Nanobody variants against the flagellar biosynthesis repressor FlbT

The target is the flagellar biosynthesis repressor FlbT from Alphaproteobacteria.

Target sequence, possibly one domain of the protein: MKVYGIMPLKIVLRAGEKIAINQAVILNGGEKAELVLENKASILRERDIMSSKEADSPAKRIYFLVQMIYMFPEKESYYHQKFNQIVKQFVDAVPSSTPIVLEIGKCIIEGDVYSGLKKCRKLMKYEEEVLTHVTS

Starting nanobody sequence: QVQLVESGGALVQPGGSLRLSCAASGFTLSSYIMSWYRQAPGKEREWVAAINGKNGHTSYEDSVKGRFTISRDDARNTVYLQMNSLKPEDTAVYYCARIEFDDNYTKIYWGQGTQVTVSS

The two are predicted to dock like this:
């Protein structure tokens, strides 16, 4: 999952494991398999795939939108617009999240959207912390 | 046109202080989040501090907390970074930036950068 560019990428799928490649979610319905990607693609392993139903908080919705930008580059404008709307609301409600939000935005601008997804996990973790303190 | 012009970078001894300035033109600071970033040789550009123009909220990267202070002067349309207790690891080109989430895509406006060197 690390190096892209001139080398083919090898992916090992366990039996029953899901993987998202570009716009397709693929289920390995058989035994352990080795996939070789010979050119560039957007890839999410099963643990990184978020469904729309799972995105039940503002930070999770941000993750979902960045995931859609990553997986559907031809629809980037549409998902990016939605991302900007929710991110502005999030920063207004939780000003202390500003550093994480700026990191996500920078990753997207620079075309390193996958790193942006990793930053979104930091935002989700932070959201949980803020909600825990508010309810206690 | 949006322009950001940094100044104040210098060579300084460890433990010393510097104040960086970022003169902004083409927009009003009070409507935007302004940031400082830095880039050391061979490293990626990293975020240092931010100030929200609407509410004045400030945020800092952990390694600079307590040593660096971001501020603004709305009358001069200028953002500052006061850097105290400087360390060799603070050596970098420092960039002023404005990141926007207002349009169909995120934008970032960079200044030209100003060199800060902390000699051991």
């Amino acid at each position: 999952m690390k190096v892209y560019g001139i080398m083919p990428l090898k992916i090992v799928l366990r039996a029953g494991e899901k993987i998202a490649i570009n716009q397709a979610v693929i289920l390995n319905g058989g035994e352990k398999a080795e996939l070789v990607l010979e050119n560039k693609a957007s890839i999410l392993r099963e643990r990184d795939i978020m469904s729309s139903k799972e995105a039940d908080s503002p930070a999770k919705r941000i993750y979902f939108l960045v995931q859609m930008i990553y997986m559907f580059p031809e629809k980037e404008s549409y998902y990016h617009q939605k991302f900007n709307q929710i991110v502005k609301q999030f920063v207004d409600a939780v000003p202390s999240s500003t550093p994480i939000v700026l990191e996500i935005g920078k990753c997207i601008i620079e075309g390193d959207v996958y790193s942006g997804l990793k930053k979104c996990r930091k935002l989700m973790k932070y959201e949980e912390e803020v909600l825990t303190h508010v309810t206690s | 046109q949006v322009q950001l012009v940094e100044s104040g970078g210098a060579l300084v001894q460890p433990g010393g202080s510097l104040r960086l300035s970022c003169a902004a033109s083409g927009f009003t600071l009070s409507s935007y989040i302004m940031s400082w970033y830095r880039q050391a040789p061979g490293k990626e550009r990293e975020w240092v501090a931010a100030i929200n123009g609407k509410n004045g909220h400030t945020s800092y990267e952990d390694s600079v907390k307590g040593r660096f202070t971001i501020s603004r002067d709305d009358a001069r349309n200028t953002v500052y970074l006061q850097m105290n207790s400087l360390k060799p690891e603070d050596t970098a080109v420092y960039y002023c930036a404005r990141i926007e989430f207002d349009d169909n895509y995120t934008k970032i406006y960079w200044g030209q950068g100003t060199q800060v060197t902390v000699s051991s």

All structures and binding outcomes here are computed predictions, not measurements.

Mutant 1. Asp103→Gly, in the nanobody's CDR3 loop (numbered sequentially along the chain), scores far below the starting design. Asp103 only grazes target Asn84, yet with glycine there the nanobody has no reliable placement on FlbT. So faint a contact does not explain the loss. Glycine allows the backbone more freedom than other residues, so the swap may loosen the loop. The starting design remains the current lead.

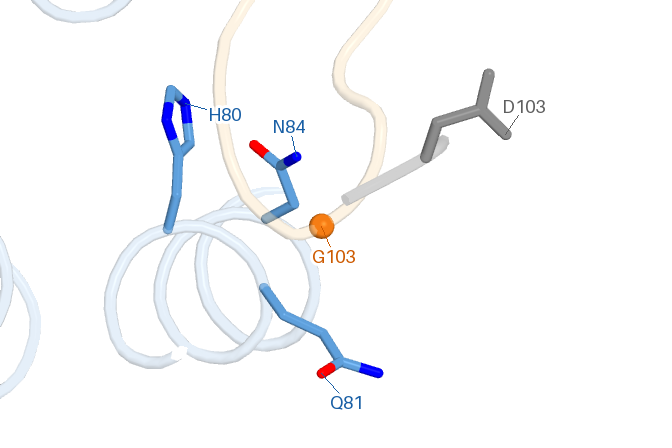
Asp103→Gly overlaid on the earlier pose, with the old side chain in gray, the new residue in orange, and target His80, Gln81 and Asn84 in blue. Each close-up shows one of several predicted models, with close polar atoms joined by dashes; the text goes by what most predictions agree on, which may be fewer bonds.

Mutant 2. Phe101→Tyr, also in CDR3, is predicted to bind much worse than the current lead. The phenylalanine lies against target Phe83, Asn84, Val87, Lys88, Val101, Leu102 and Gly105, a largely nonpolar helical surface. Tyrosine adds only a hydroxyl, but the model can no longer settle on a bound arrangement. The site probably lacks either the room or a hydrogen-bond partner for that polar tip.

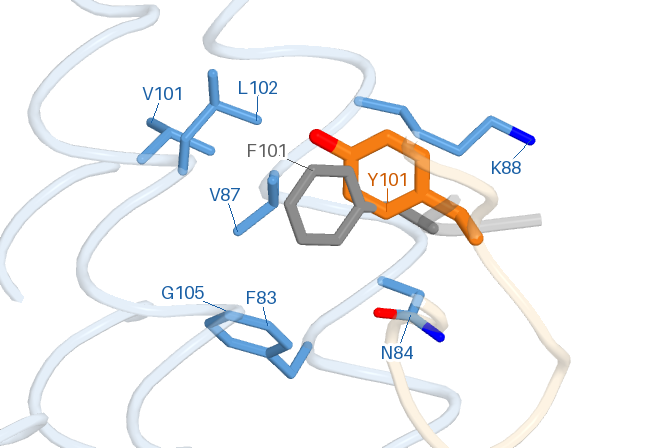
Phe101→Tyr overlaid on the earlier pose, among target Phe83, Val87, Val101 and Leu102.

Mutant 3. Thr106→Ser in CDR3 comes out ahead in the prediction and becomes the current lead. Threonine hydrogen-bonds to target His80 and Asn84, makes a backbone hydrogen bond to His80, and rests against Gly105 and Ile109. Serine keeps the side-chain bonds and the Ile109 contact and now leans on His80, while the backbone bond and the Gly105 contact disappear. Removing threonine's methyl branch may let the hydroxyl sit more comfortably between its partners.

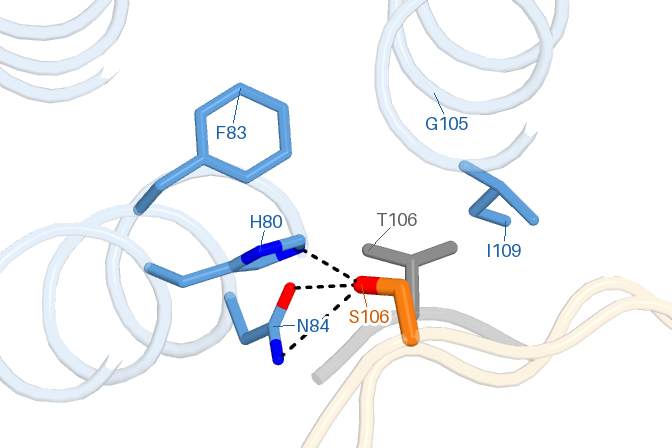
Thr106→Ser beside target His80, Asn84, Gly105 and Ile109.

Mutant 4. Asp103→Gly, now in the presence of Ser106, has a strongly negative predicted effect. In the current lead the aspartate just brushes target Gln81 and Lys88, and without it no convincing complex forms. The contacts again say little, which suggests that this residue matters through the shape of CDR3.

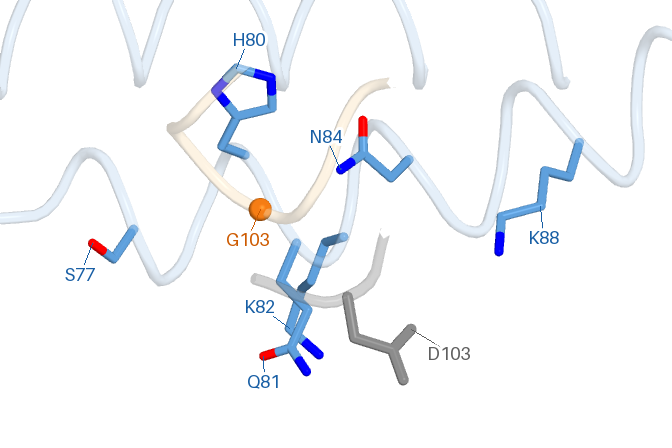
Asp103→Gly overlaid on the earlier pose, near target His80, Gln81, Asn84 and Lys88.

Mutant 5. Asn55→Thr in CDR2 and Glu100→Asp in CDR3 together score about level with the current lead. Asn55 has only a glancing contact with target Pro95, and threonine makes no lasting one. Neither acidic residue at binder position 100 steadily engages the target. Framework Trp47 gains a contact with target Leu102, without an evident net benefit. The result fits swaps at the margin of the interface, and the pair is not carried forward.

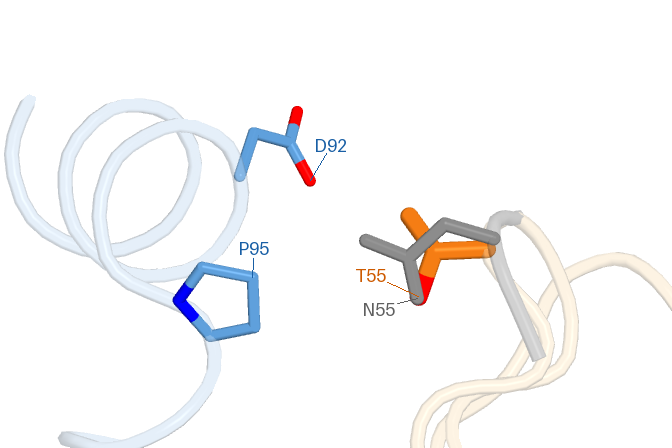
Asn55→Thr near target Asp92 and Pro95.

Mutant 6. With Phe101→Val, the nanobody comes out far behind in the prediction. The current lead's ring spans target Phe83, Asn84, Val87, Lys88, Val101 and Gly105, whereas the valine mutant cannot be placed with confidence. Valine is nonpolar, but it is short and branches next to the backbone, so it probably cannot reach across the surface that the ring covers.

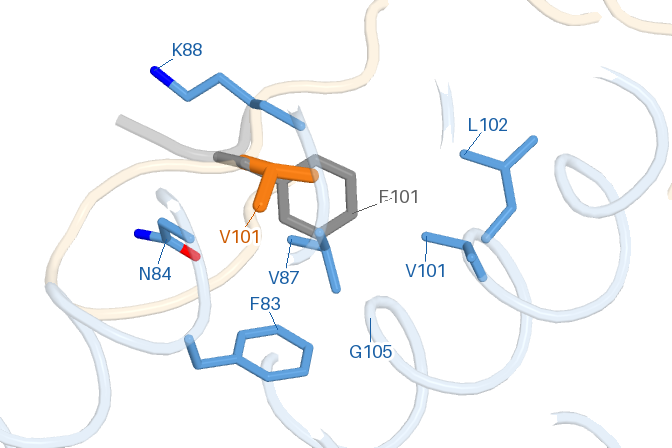
Phe101→Val overlaid on the earlier pose, among target Phe83, Val87, Lys88 and Val101.

Mutant 7. Ser59→Lys in CDR2, combined with Asp103→Ser in CDR3, is predicted to bind much worse. Ser59 sits against target Pro99, and Asp103 skims target Gln81 and Lys88. The mutant has no dependable pose to compare with these. A long, charged lysine could be awkward beside the proline, and losing the aspartate could unsettle CDR3, but the two effects cannot be separated here.

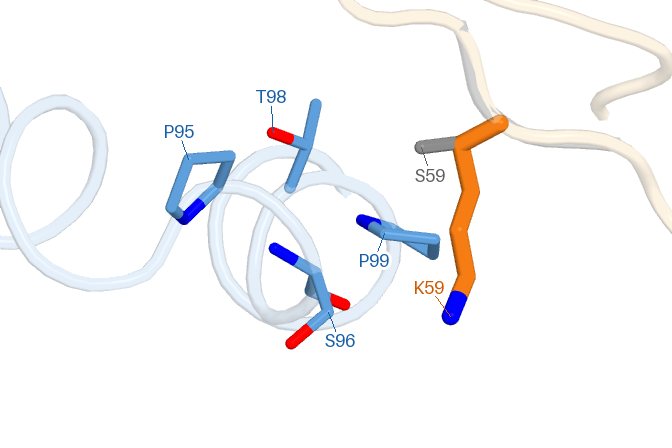
Ser59→Lys overlaid on the earlier pose, beside target Pro95, Ser96, Thr98 and Pro99.

Mutant 8. Ala50→Asp in CDR2 scores below the current lead. Alanine hardly reaches target Thr98 and Leu102, while the larger aspartate presses against Thr98. Elsewhere, binder His57 picks up target Ser96 and binder Phe101 picks up target Leu102, but binder Ile33 loses its hold on that leucine. A carboxylate this close to a nonpolar surface probably sheds water without gaining a charged partner, a cost that added contacts need not repay.

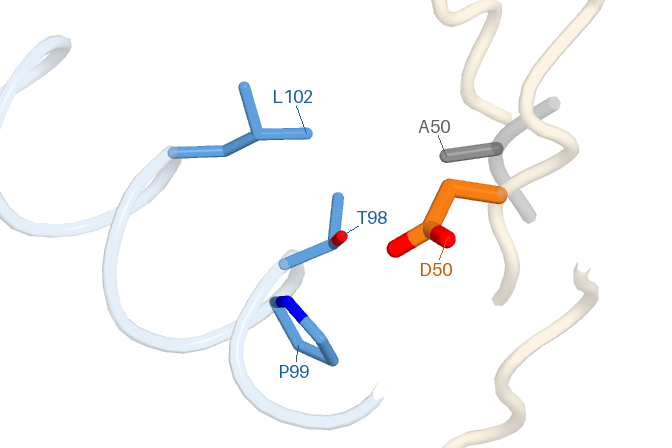
Ala50→Asp facing target Thr98, Pro99 and Leu102.

Mutant 9. For Ser59→Gly, the predicted effect is large and negative. The swap removes the small side chain that meets target Pro99, and the nanobody's position becomes uncertain. Lost packing, a more flexible CDR2 backbone, or both could be responsible. Because this swap comes alone, it shows that the prediction is sensitive to position 59 itself.

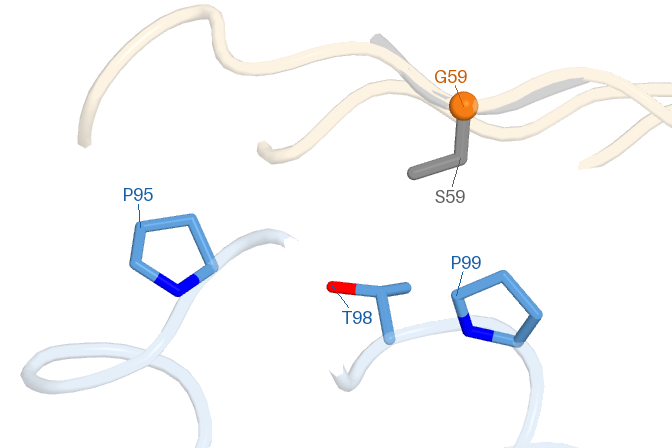
Ser59→Gly overlaid on the earlier pose, beside target Pro95, Thr98 and Pro99.

Mutant 10. Phe101→Tyr and Ser106→Arg, both in CDR3, put the nanobody far behind in the prediction. They alter the ring that covers the patch around target Val87 and Val101, and remove the hydroxyl that bonds to target His80 and Asn84. No trustworthy complex emerges. Tyrosine alone is very damaging in mutant 2 and could account for this result, so little can be concluded about arginine at 106.

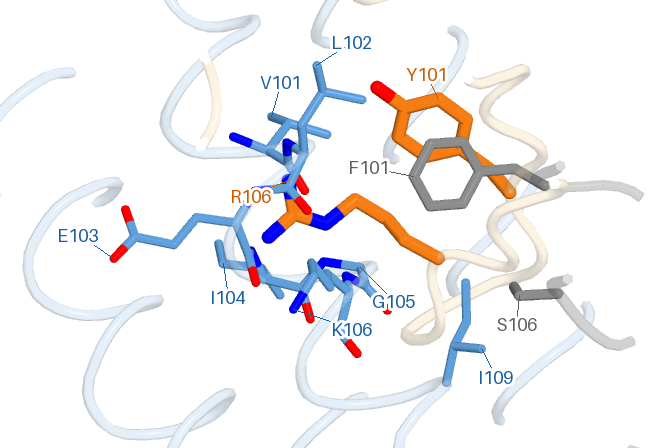
Phe101→Tyr and Ser106→Arg overlaid on the earlier pose, near target Val101, Leu102, Gly105 and Ile109.

Mutant 11. Phe101→Ile scores far below the current lead. Phenylalanine's broad contact with target Phe83, Val87, Val101 and their neighbors gives way to a poorly defined binding mode. Isoleucine is larger than valine and strongly hydrophobic, so hydrophobicity alone seems insufficient. Taken with the valine and tyrosine results, this suggests a site suited to a flat ring with no polar tip.

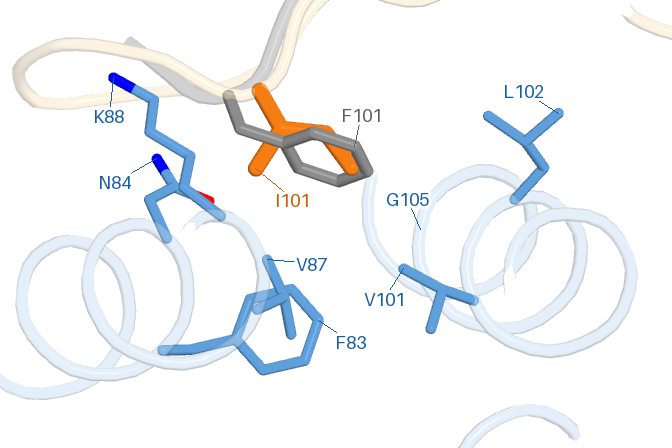
Phe101→Ile among target Phe83, Val87, Val101 and Gly105.

Mutant 12. Ser106→Phe is predicted to bind better, and this mutant takes over as the current lead. Serine's side-chain hydrogen bonds to target His80 and Asn84 are gone. Phenylalanine instead makes a backbone hydrogen bond to His80 and spreads over target His80, Leu102, Gly105 and Ile109. Covering this mostly nonpolar surface plausibly outweighs the lost polar bonds. The wider interface shifts too: framework Arg45 gains a backbone hydrogen bond with target Lys106, and binder Tyr105 meets target Ser77. Meanwhile, binder Ile33 lets go of target Leu102, and binder Phe101 of target Phe83 and Gly105.

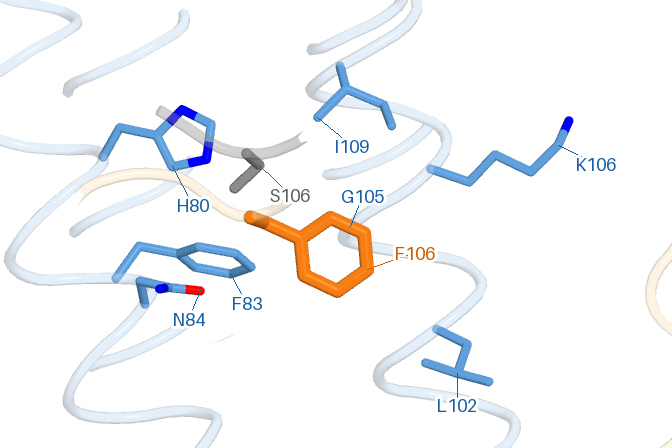
Ser106→Phe beside target His80, Leu102, Gly105 and Ile109.

Mutant 13. His57→Ser in CDR2 with Glu100→Arg in CDR3 has a strongly negative predicted effect. His57 rests on target Pro95, Glu100 lightly touches target Asn84, and the mutant finds no clear seat on FlbT. Serine cannot reproduce the ring-against-ring packing of histidine and proline, while arginine reverses a charge next to binder Phe101. Either change could cause the drop.

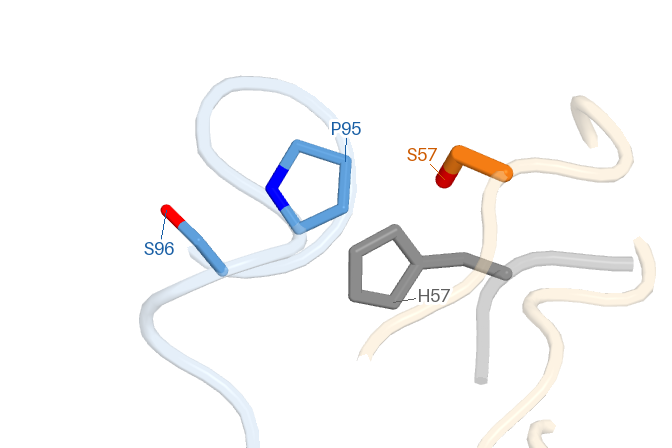
His57→Ser beside target Pro95 and Ser96.

Mutant 14. His57→Val in CDR2 and Tyr105→Asn in CDR3 together come out far behind in the prediction. In the current lead, His57 contacts target Pro95, while Tyr105 hydrogen-bonds to target Ser77 and lies against Ser77 and His80. With both rings replaced by smaller side chains, the modelled complex is unreliable. Reduced surface coverage is a reasonable explanation, although neither swap is tested alone.

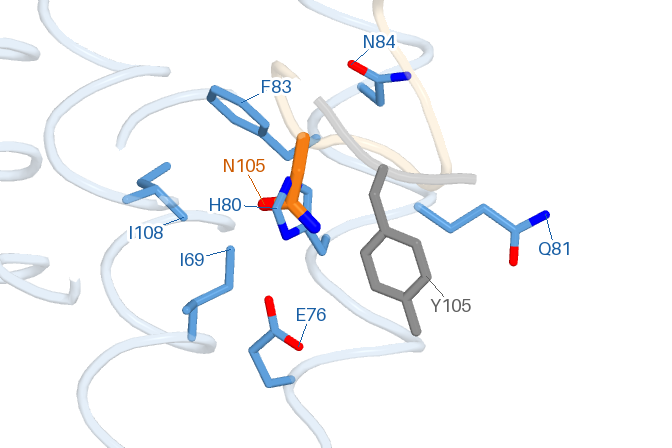
Tyr105→Asn overlaid on the earlier pose, near target Glu76, His80, Gln81 and Asn84.

Mutant 15. Asp103→Gly, this time alongside Phe106, is predicted to bind much worse than the current lead. Asp103 now makes a backbone hydrogen bond to target Asn84, and the glycine mutant has no well-defined pose. Glycine can form backbone bonds too, so the trouble may lie in keeping this loop in the shape needed for them.

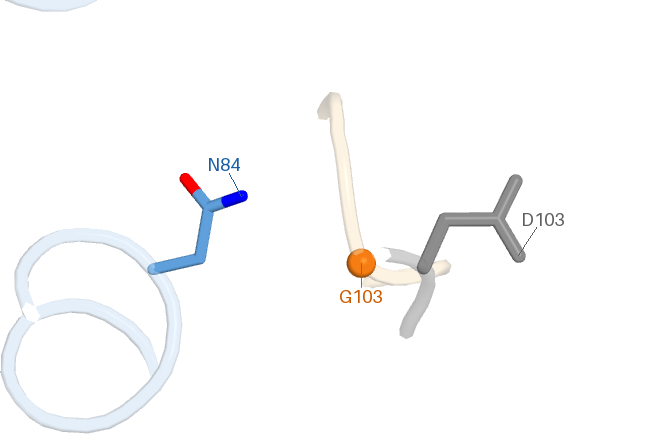
Asp103→Gly next to target Asn84.

Mutant 16. Phe106→Met scores below the current lead. Methionine preserves the contacts with target Leu102, Gly105 and Ile109 and the backbone hydrogen bond to His80, and it adds a backbone bond to Asn84. It lacks phenylalanine's packing against His80, however. A flexible chain may cover this surface less effectively than a rigid ring, and it typically costs more to hold still. Phe106 stays.

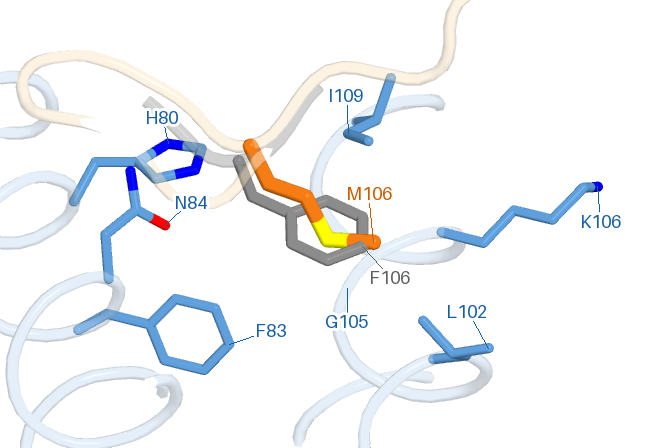
Phe106→Met beside target His80, Asn84, Leu102 and Ile109.

Mutant 17. Glu100→Asp together with Asp103→Gly comes out ahead in the prediction, and both CDR3 swaps pass into the current lead. Position 100 only grazes target Asn84 before and after, and position 103 trades its backbone hydrogen bond to Asn84 for a faint touch. Next door, binder Asn104 gains a backbone-to-backbone hydrogen bond with target Gln81. This mutant differs from mutant 15 only by Asp100, so the effect of Gly103 depends on the residue at 100. Yet Asp100 brings no evident gain in mutant 5, in a different background. One interpretation is that the shorter acid and the flexible glycine together allow a loop shape that brings Asn104 to the target.

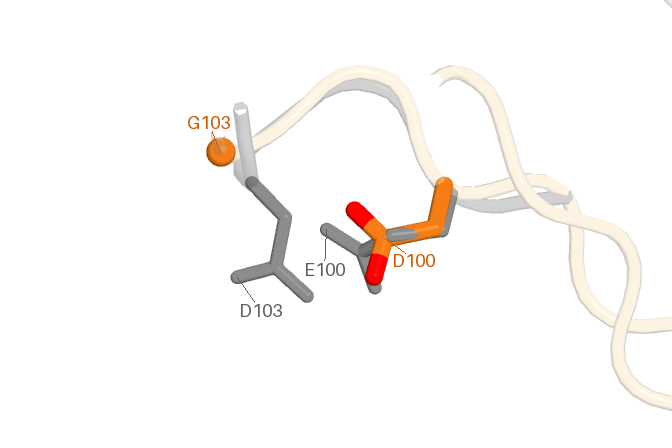
Glu100→Asp and Asp103→Gly, with no target residue near enough to be drawn.

Mutant 18. The predicted effect of Asp102→Trp in CDR3 is strongly negative. Asp102 forms a salt bridge with target Lys88, and the tryptophan mutant cannot be positioned reliably. The swap removes the negative charge and adds a bulky ring beside binder Phe101, so lost attraction and crowding may both contribute. The current lead is unchanged.

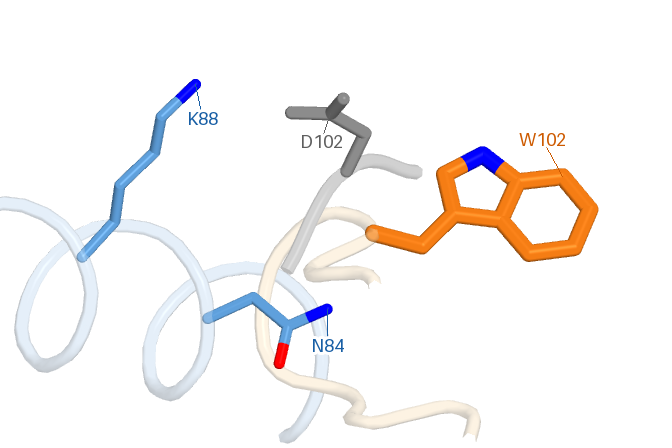
Asp102→Trp overlaid on the earlier pose, near target Asn84 and Lys88.

The best design of the series is mutant 17, which differs from the start by Glu100→Asp, Asp103→Gly and Thr106→Phe. It is predicted to bind far better than the starting nanobody, with moderate confidence in the modelled interface.

Its sequence is: QVQLVESGGALVQPGGSLRLSCAASGFTLSSYIMSWYRQAPGKEREWVAAINGKNGHTSYEDSVKGRFTISRDDARNTVYLQMNSLKPEDTAVYYCARIDFDGNYFKIYWGQGTQVTVSS

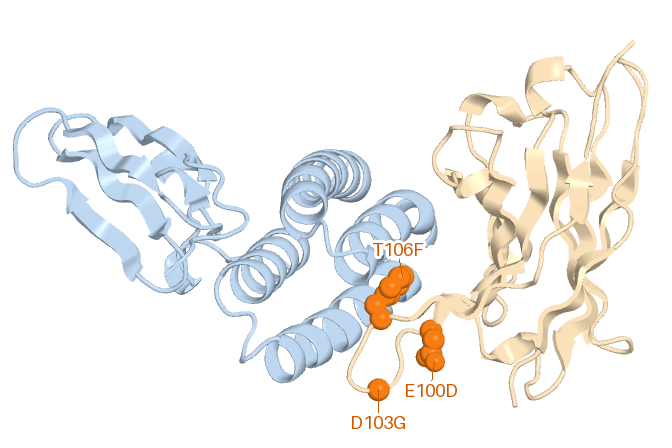
The whole final complex, with the target in pale blue, the nanobody in pale orange, and the side chains that differ from the start as orange spheres.

Against this helical face of FlbT, the predictions favor a CDR3 that lays aromatic rings on the nonpolar surface. Binder position 101 prefers phenylalanine, which in the final design contacts target Val87, Lys88 and Val101. Tyrosine, valine and isoleucine all score far lower there. Position 106 is more tolerant, but phenylalanine, against target His80, Gly105 and Ile109, ranks above serine, threonine and methionine.

Around those rings, the favored design makes polar links. Binder Asp102 pairs with target Lys88, binder Lys54 pairs with target Asp92, and backbone hydrogen bonds join CDR3 to target His80, Gln81 and Asn84. Of the salt bridges only Asp102 is tested, and the acid is strongly preferred to tryptophan. The predictions also favor keeping binder Ser59 against target Pro99. They support keeping the rings of binder His57 on target Pro95 and binder Tyr105 on target Glu76, Ser77 and His80, though that evidence comes from paired swaps. Binder Ile33, Tyr37, Trp47, Ile99, Ile108 and Trp110 complete the packing along the target from Thr98 to Ile109, and their alternatives are untested.

The predictions argue against replacing Phe101, placing an acid at binder position 50, or trimming position 59 to glycine. They favor glycine at 103 only in the company of Asp100, so those two positions are best chosen together.